The target is a lipocalin family protein from Psychroserpens algicola.

Target sequence: MKTIKHLGLLVLALLTINCSGDDDNNSDGELTVRELLISGKWYNESVTPGSYTDCEKMSYIQFSNNGTFTIENFEIVAGNCESFGINTASFTLTNNTDITISFEGDTINAEIISITENLLTINTDNDETVVFDKIEG

Starting nanobody, numbered sequentially: EVQLVESGGGLVQAGGSLGLSCSASGLDFDSYAMGWYRQAPGKQREFVARISRSGITYYADTVKGRFTISRDNAKNTVYLQMNSLKPEDTAVYYCSSFYIFSPAYWGQGTLVTVSS

Folding the sequences together gives this model.
Amino acid sequence: MKTIKHLGLLVLALLTINCSGDDDNNSDGELTVRELLISGKWYNESVTPGSYTDCEKMSYIQFSNNGTFTIENFEIVAGNCESFGINTASFTLTNNTDITISFEGDTINAEIISITENLLTINTDNDETVVFDKIEG
Amino acid sequence: EVQLVESGGGLVQAGGSLGLSCSASGLDFDSYAMGWYRQAPGKQREFVARISRSGITYYADTVKGRFTISRDNAKNTVYLQMNSLKPEDTAVYYCSSFYIFSPAYWGQGTLVTVSS
């Protein structure tokens, strides 16, 4: 039974109240898209078109509950896999599918194609499909 | 295949000027921020300048007022104009691409030597 949105009814209870805090179809222990998205680091796994090196698979993105987006990129430099620093931006998620990143005066858009506890697949506005997982490398 | 190719490096005297260019292929250039990094012998690669896909520019403090980054989307090319060069600017200069959801692409570098 879905959560009733209003309170304060002094109706003698023949009502069953669902205590779920989520909106229209959530249940006991199932994570929302936002909860999955912010659940930790998402490491590069694959990209289409193209591919990642093993070093590039150390790269990750992270969405924080406070609206912060973080990315750390790794590349081979003189035979060593090295970090090129951490960049931060702001993001919003709308309609449980549309990610908007505001970074350095640019607006970057992506669409969530699928998300589970272990995999995130997005379409990017540079015409790539990117798969992330929870495993560094 | 993405390729970034730098050109314009060379030997220049302190106080002089040099212009670098980077031609990009195999990517949707207009969608990427573009940038320049440099690496002096024995030092880590350091940020020099970046230009966002909409044209907003960012500079390392050590080059502000002396270097200018620009882009020409019709030619898939990013430029670095370097003025008032110092011996400390001697380095291999690398062109890079940046897109927030993907790793950078890098060029092979072009050597700039500033003699005193």

Nothing was measured in the lab, so every structure and outcome here was a computational prediction.

## Design 1

Ser31→Asn/Arg50→Lys/Phe101→Val was strongly disfavored by the calculation. In the starting binder, Ser31 touched target Asn126, Arg50 formed a salt bridge with target Glu104, and Phe101 in CDR3 filled a hydrophobic pocket including target Phe69, Ile108 and Ile122. The variant could not be placed reliably. Valine may have underfilled that pocket, though the substitutions could not be judged separately.

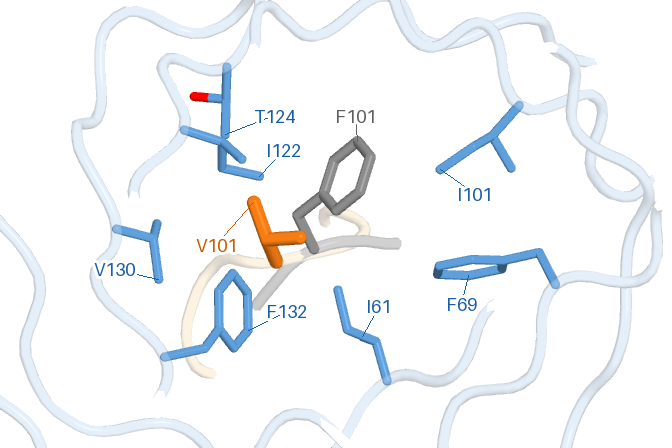
Phe101→Val near target Phe69, Ile101 and Ile122, with the old side chain gray, the new one orange and target residues blue. Each close-up shows one of several predicted models, with close polar atoms joined by dashes; the discussion ignores those that don't recur across predictions.

## Design 2

Ile100→Leu/Phe101→Leu came out behind in the prediction. The binder shifted: Leu100 lost target Phe69, Ile71 and Phe103, while Leu101 left the pocket for target Asn87 and Phe103. Both replacements were hydrophobic, which suggested that shape also mattered here.

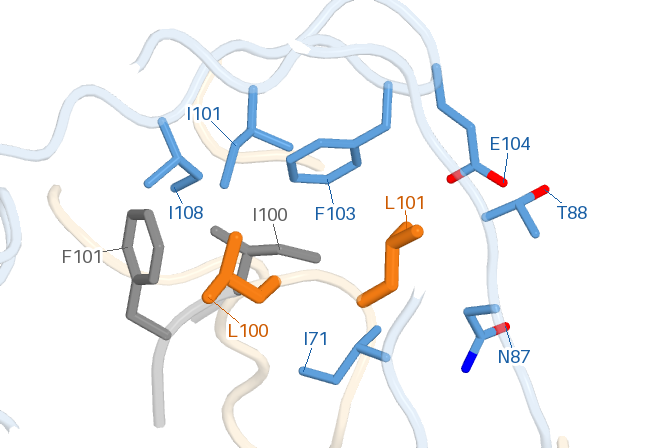
Ile100→Leu/Phe101→Leu near target Asn87, Phe103 and Ile108, with the old binder laid onto the new pose.

## Design 3

With Ser31→Asp/Tyr99→Phe/Ile100→Thr, the prediction fell far behind the parent sequence, and no dependable binding mode emerged. Binder Tyr99 had hydrogen-bonded to target Asp125 and the Asn126 backbone, and phenylalanine lacked its hydroxyl. Thr100 brought polarity to a greasy patch, and Asp31 added negative charge near an acidic loop. Any of these could have hurt.

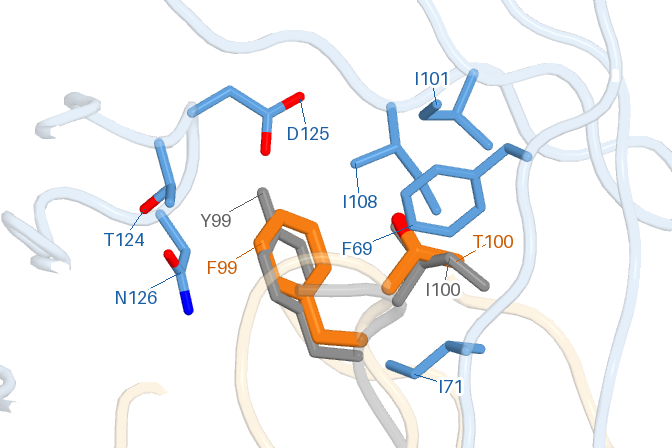
Tyr99→Phe/Ile100→Thr near target Phe69, Ile108, Asp125 and Asn126.

## Design 4

Tyr58→Lys/Pro103→Gln was favored by the calculation and became the parent sequence. In CDR2, Lys58 replaced tyrosine's packing and backbone hydrogen bond at target Glu104 with a salt bridge. Gln103 lost proline's contact with target Tyr52 but kept Glu56, adding hydrogen bonds to target Ser59 and the Phe74 backbone. Both plausibly suited the pocket's polar, acidic surroundings.

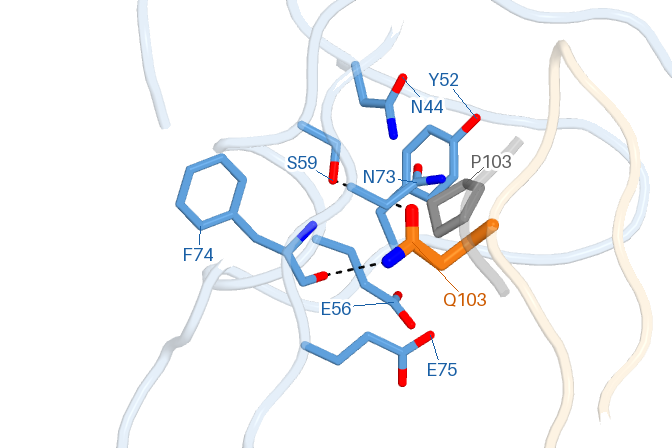
Pro103→Gln near target Glu56, Ser59 and Phe74.

## Design 5

Ile56→Thr/Ser102→Ile was expected to reduce affinity. Thr56 kept target Glu104 but lost Gly105. Ile102 gave up serine's hydrogen bond to target Glu128, instead packing against it, Val47 and Tyr52. Binder Ser31 and Tyr32 also stopped packing against target Asn126, so the added nonpolar contact apparently did not cover the losses.

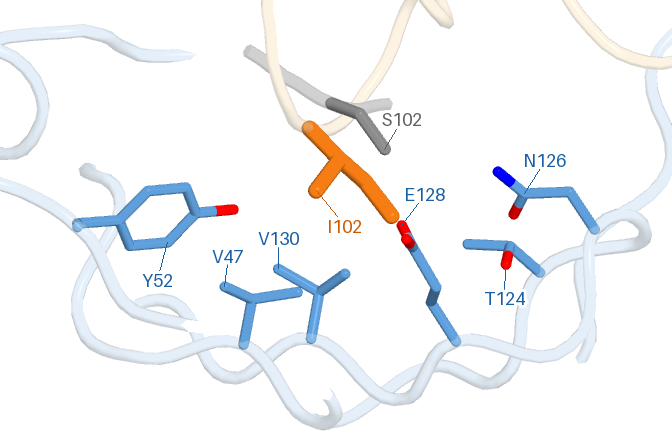
Ser102→Ile near target Val47, Tyr52 and Glu128.

## Design 6

The calculation disfavored Ser54→Lys/Phe98→Val. Binder Ser54 had hydrogen-bonded to target Gly105 and Asp106, whereas lysine merely rested against Asp106, forming no salt bridge despite its charge. Val98 seemed too short to maintain phenylalanine's contact with target Phe103.

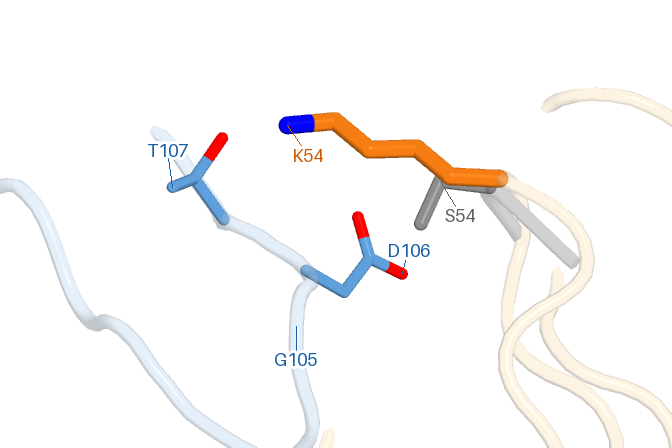
Ser54→Lys near target Gly105, Asp106 and Thr107.

## Design 7

Tyr32→Arg/Ser102→Arg came out behind the parent sequence in the prediction. Arg102 turned serine's hydrogen bond with target Glu128 into a salt bridge. In CDR1, however, Arg32 only grazed target Asn126, where tyrosine had packed and hydrogen-bonded. CDR2 also lost some contact with target Gly105 and Asp106, and these losses may have outweighed the new charge pair.

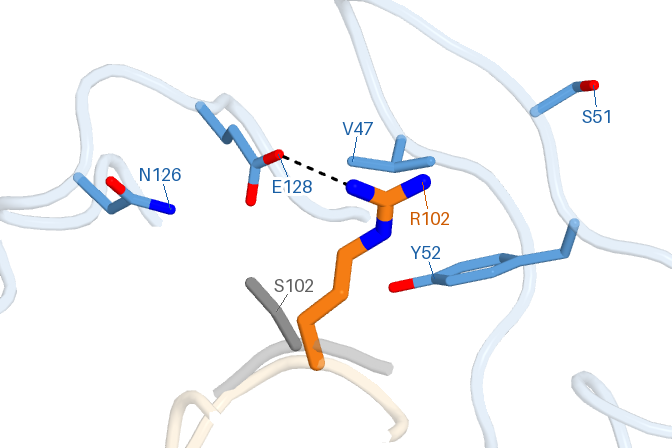
Ser102→Arg near target Val47 and Glu128.

## Design 8

Ile56→Ser/Gln103→Arg was expected to enhance affinity, and both substitutions were carried forward. Arg103 traded glutamine's hydrogen bonds for one to the target Ser51 backbone, packed against target Tyr52 and formed a salt bridge with Glu56. Ser56 retained little of isoleucine's contact with target Glu104 and Gly105, making arginine the likelier, though unproven, source of the gain.

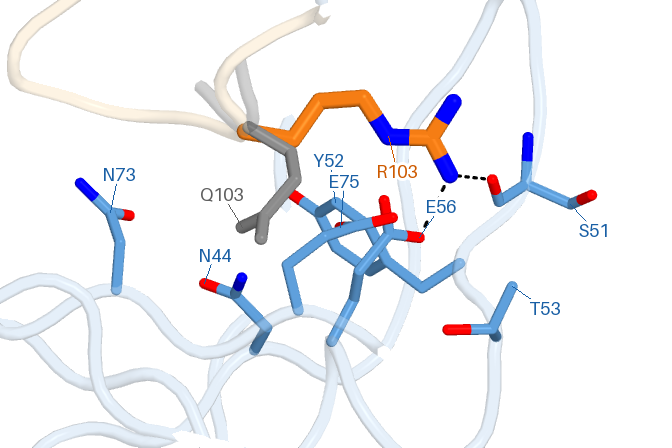
Gln103→Arg near target Ser51, Tyr52 and Glu56.

## Design 9

Tyr32→Arg/Ser56→Asn/Arg103→Leu was disfavored by the calculation. Leu103 still packed against target Tyr52 and Glu56 but could supply neither arginine's salt bridge nor its hydrogen bond. Arg32 again lost tyrosine's bond to target Asn126. Asn56 gained hydrogen bonds to the target backbone at Glu104 and Gly105, apparently without compensating.

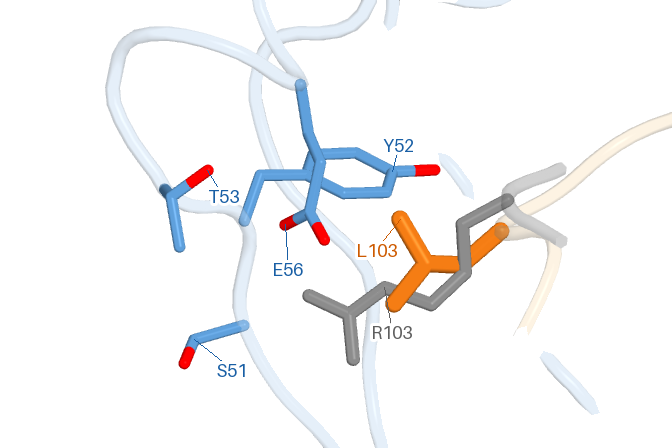
Arg103→Leu near target Ser51, Tyr52 and Glu56.

## Design 10

For Phe101→Tyr/Ser102→Met, the expected loss of affinity was large. Tyr101 stayed in the pocket but lost target Phe69 and Ile99. Met102 exchanged the hydrogen bond to target Glu128 for a backbone-mediated one to Asn44. Burying a hydroxyl while removing a polar anchor may have been costly.

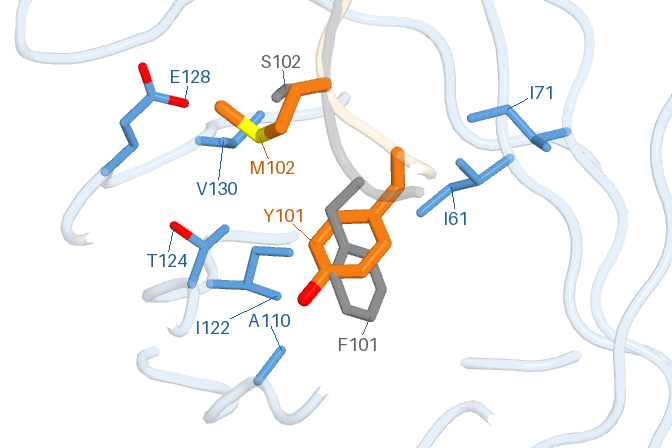
Phe101→Tyr/Ser102→Met near target Ile122, Thr124 and Glu128.

## Design 11

Ile100→Phe/Ser102→Trp came out far behind in the prediction. Phe100 kept most of isoleucine's neighbors but lost target Ile71. Trp102 abandoned target Glu128 and packed against Ile122 and Thr124, which lined the pocket for binder Phe101. The extra bulk may have displaced the loops, since binder Ser31 and Tyr32 also lost their contacts with target Asn126.

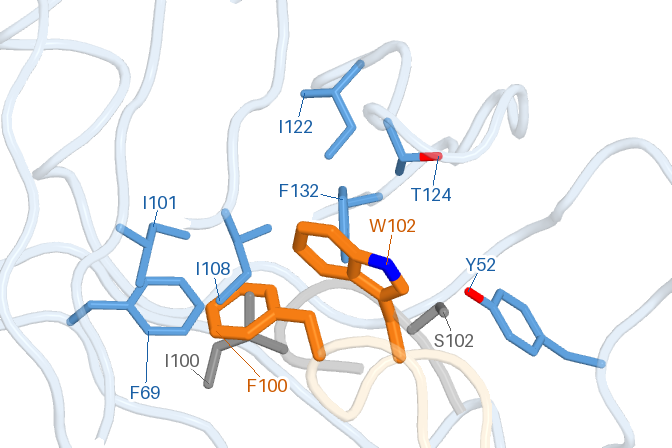
Ile100→Phe/Ser102→Trp near target Phe69, Ile122 and Thr124.

## Design 12

The calculation strongly disfavored Phe101→Arg/Arg103→His. The binder moved, and Arg101 left the pocket to interact with target Asn87, Phe103 and Glu104, as might be expected of a charge avoiding burial. His103 touched only target Val47, losing the Glu56 salt bridge, and binder Lys58 lost its bridge to target Glu104.

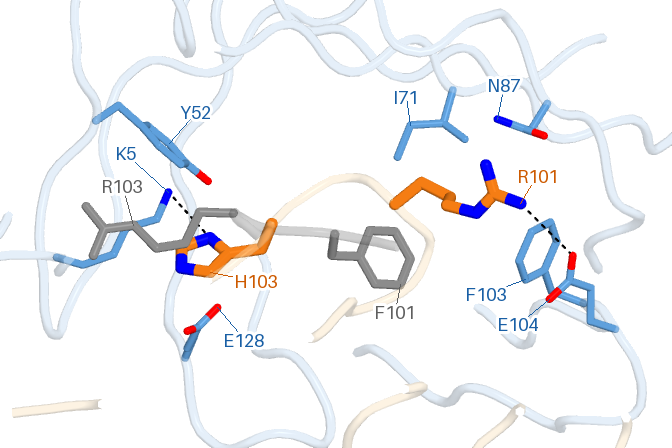
Phe101→Arg/Arg103→His near target Asn87, Phe103 and Glu104, with the old binder laid onto the new pose.

## Design 13

Ile100→Met/Phe101→Tyr was expected to reduce affinity. Met100 kept all of isoleucine's partners, and Tyr101 kept phenylalanine's while adding target Asn109, so the contacts did not explain the result. An unpaired, buried hydroxyl or methionine's flexibility could have contributed.

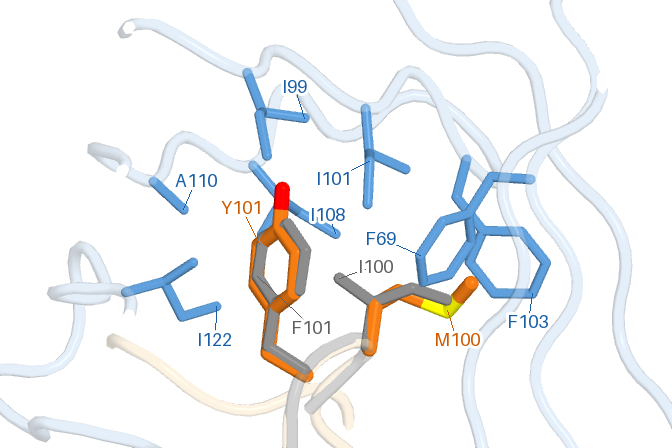
Ile100→Met/Phe101→Tyr near target Phe69, Ile108 and Ile122.

## Design 14

Ser31→Gln/Phe101→Trp came out behind in the prediction. Trp101 reached further, adding target Ile61, Phe63 and a hydrogen bond to the Asn109 backbone. But Gln31 lost serine's contact with target Asn126, binder Tyr32 lost its hydrogen bond there, and binder Ile100 lost target Ile101. Fuller occupation of the pocket may have come at the expense of the surrounding fit.

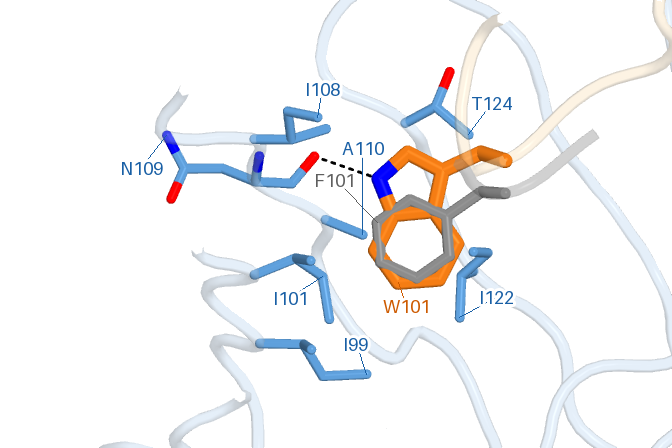
Phe101→Trp near target Ile99, Asn109 and Ile122.

## Design 15

Ser31→Asn/Ser52→Thr/Phe98→Leu was favored over the parent sequence by the calculation and was retained. Asn31 hydrogen-bonded to target Asn126, which serine had only touched, suggesting that it had not been the main problem in design 1. Thr52 exchanged a hydrogen bond to target Asp106 for packing against Glu104 and Asp106. Leu98 lost target Asn87 but, unlike valine, still reached Phe103. Binder Arg45 and Arg53 gained salt bridges to target Glu82 and Asp106, respectively, although some backbone hydrogen bonds disappeared. No single substitution could be credited.

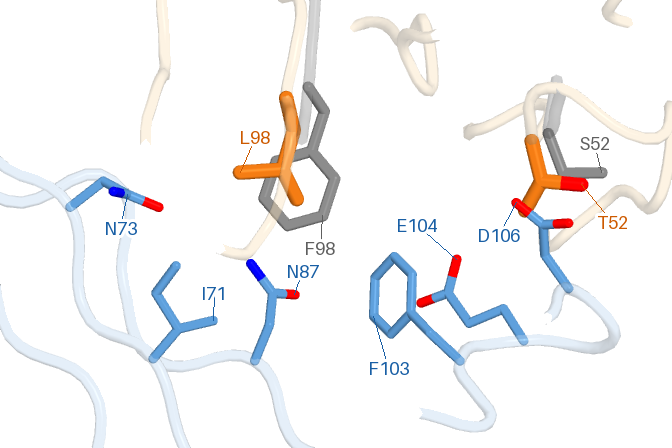
Ser52→Thr/Phe98→Leu near target Phe103, Glu104 and Asp106.

## The resulting nanobody

Design 15 was the best overall, with a confidently modelled interface, and came out far ahead of the start in the prediction. It carried Ser31→Asn/Ser52→Thr/Ile56→Ser/Tyr58→Lys/Phe98→Leu/Pro103→Arg. In this model, binder Arg103 formed its salt bridge with target Glu128 instead of Glu56.

Final sequence: EVQLVESGGGLVQAGGSLGLSCSASGLDFDNYAMGWYRQAPGKQREFVARITRSGSTKYADTVKGRFTISRDNAKNTVYLQMNSLKPEDTAVYYCSSLYIFSRAYWGQGTLVTVSS

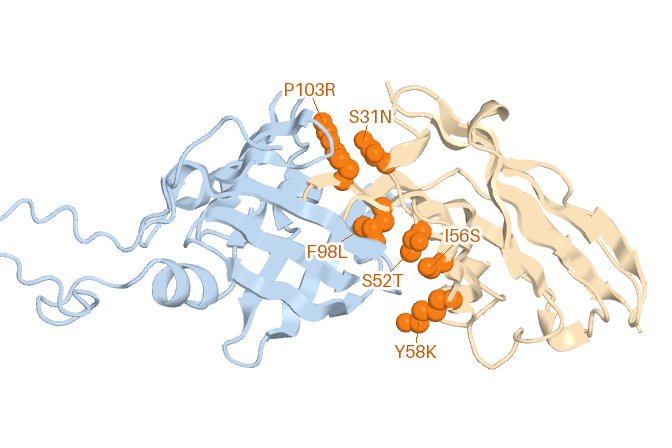
The final complex, with the target pale blue, the binder pale orange and side chains that differ from the start as orange spheres.

## What the predictions favored

The predictions favored a hydrophobic CDR3 tip, with binder Ile100 and Phe101 against target Phe69, Ile101, Ile108 and their neighbors. Beside it, the favored designs kept a hydrophobe at binder position 98 long enough to reach target Phe103, Tyr99 bonded to the target's Asp125–Asn126 loop, and a small, polar Ser102 facing target Glu128.

Around that core, they favored positive side chains at binder positions 45, 50, 53, 58 and 103, paired with the target's acidic residues. Hydrogen-bonding groups completed the interface: binder Asn31 and Tyr32 for target Asn126, and binder Ser54 for target Asp106.

The changes to avoid, as far as these combined substitutions could show, were replacing binder Ile100 or Phe101, even conservatively, enlarging Ser102, and adding positive charge at positions 32 or 54, where it displaced hydrogen bonds without forming a salt bridge.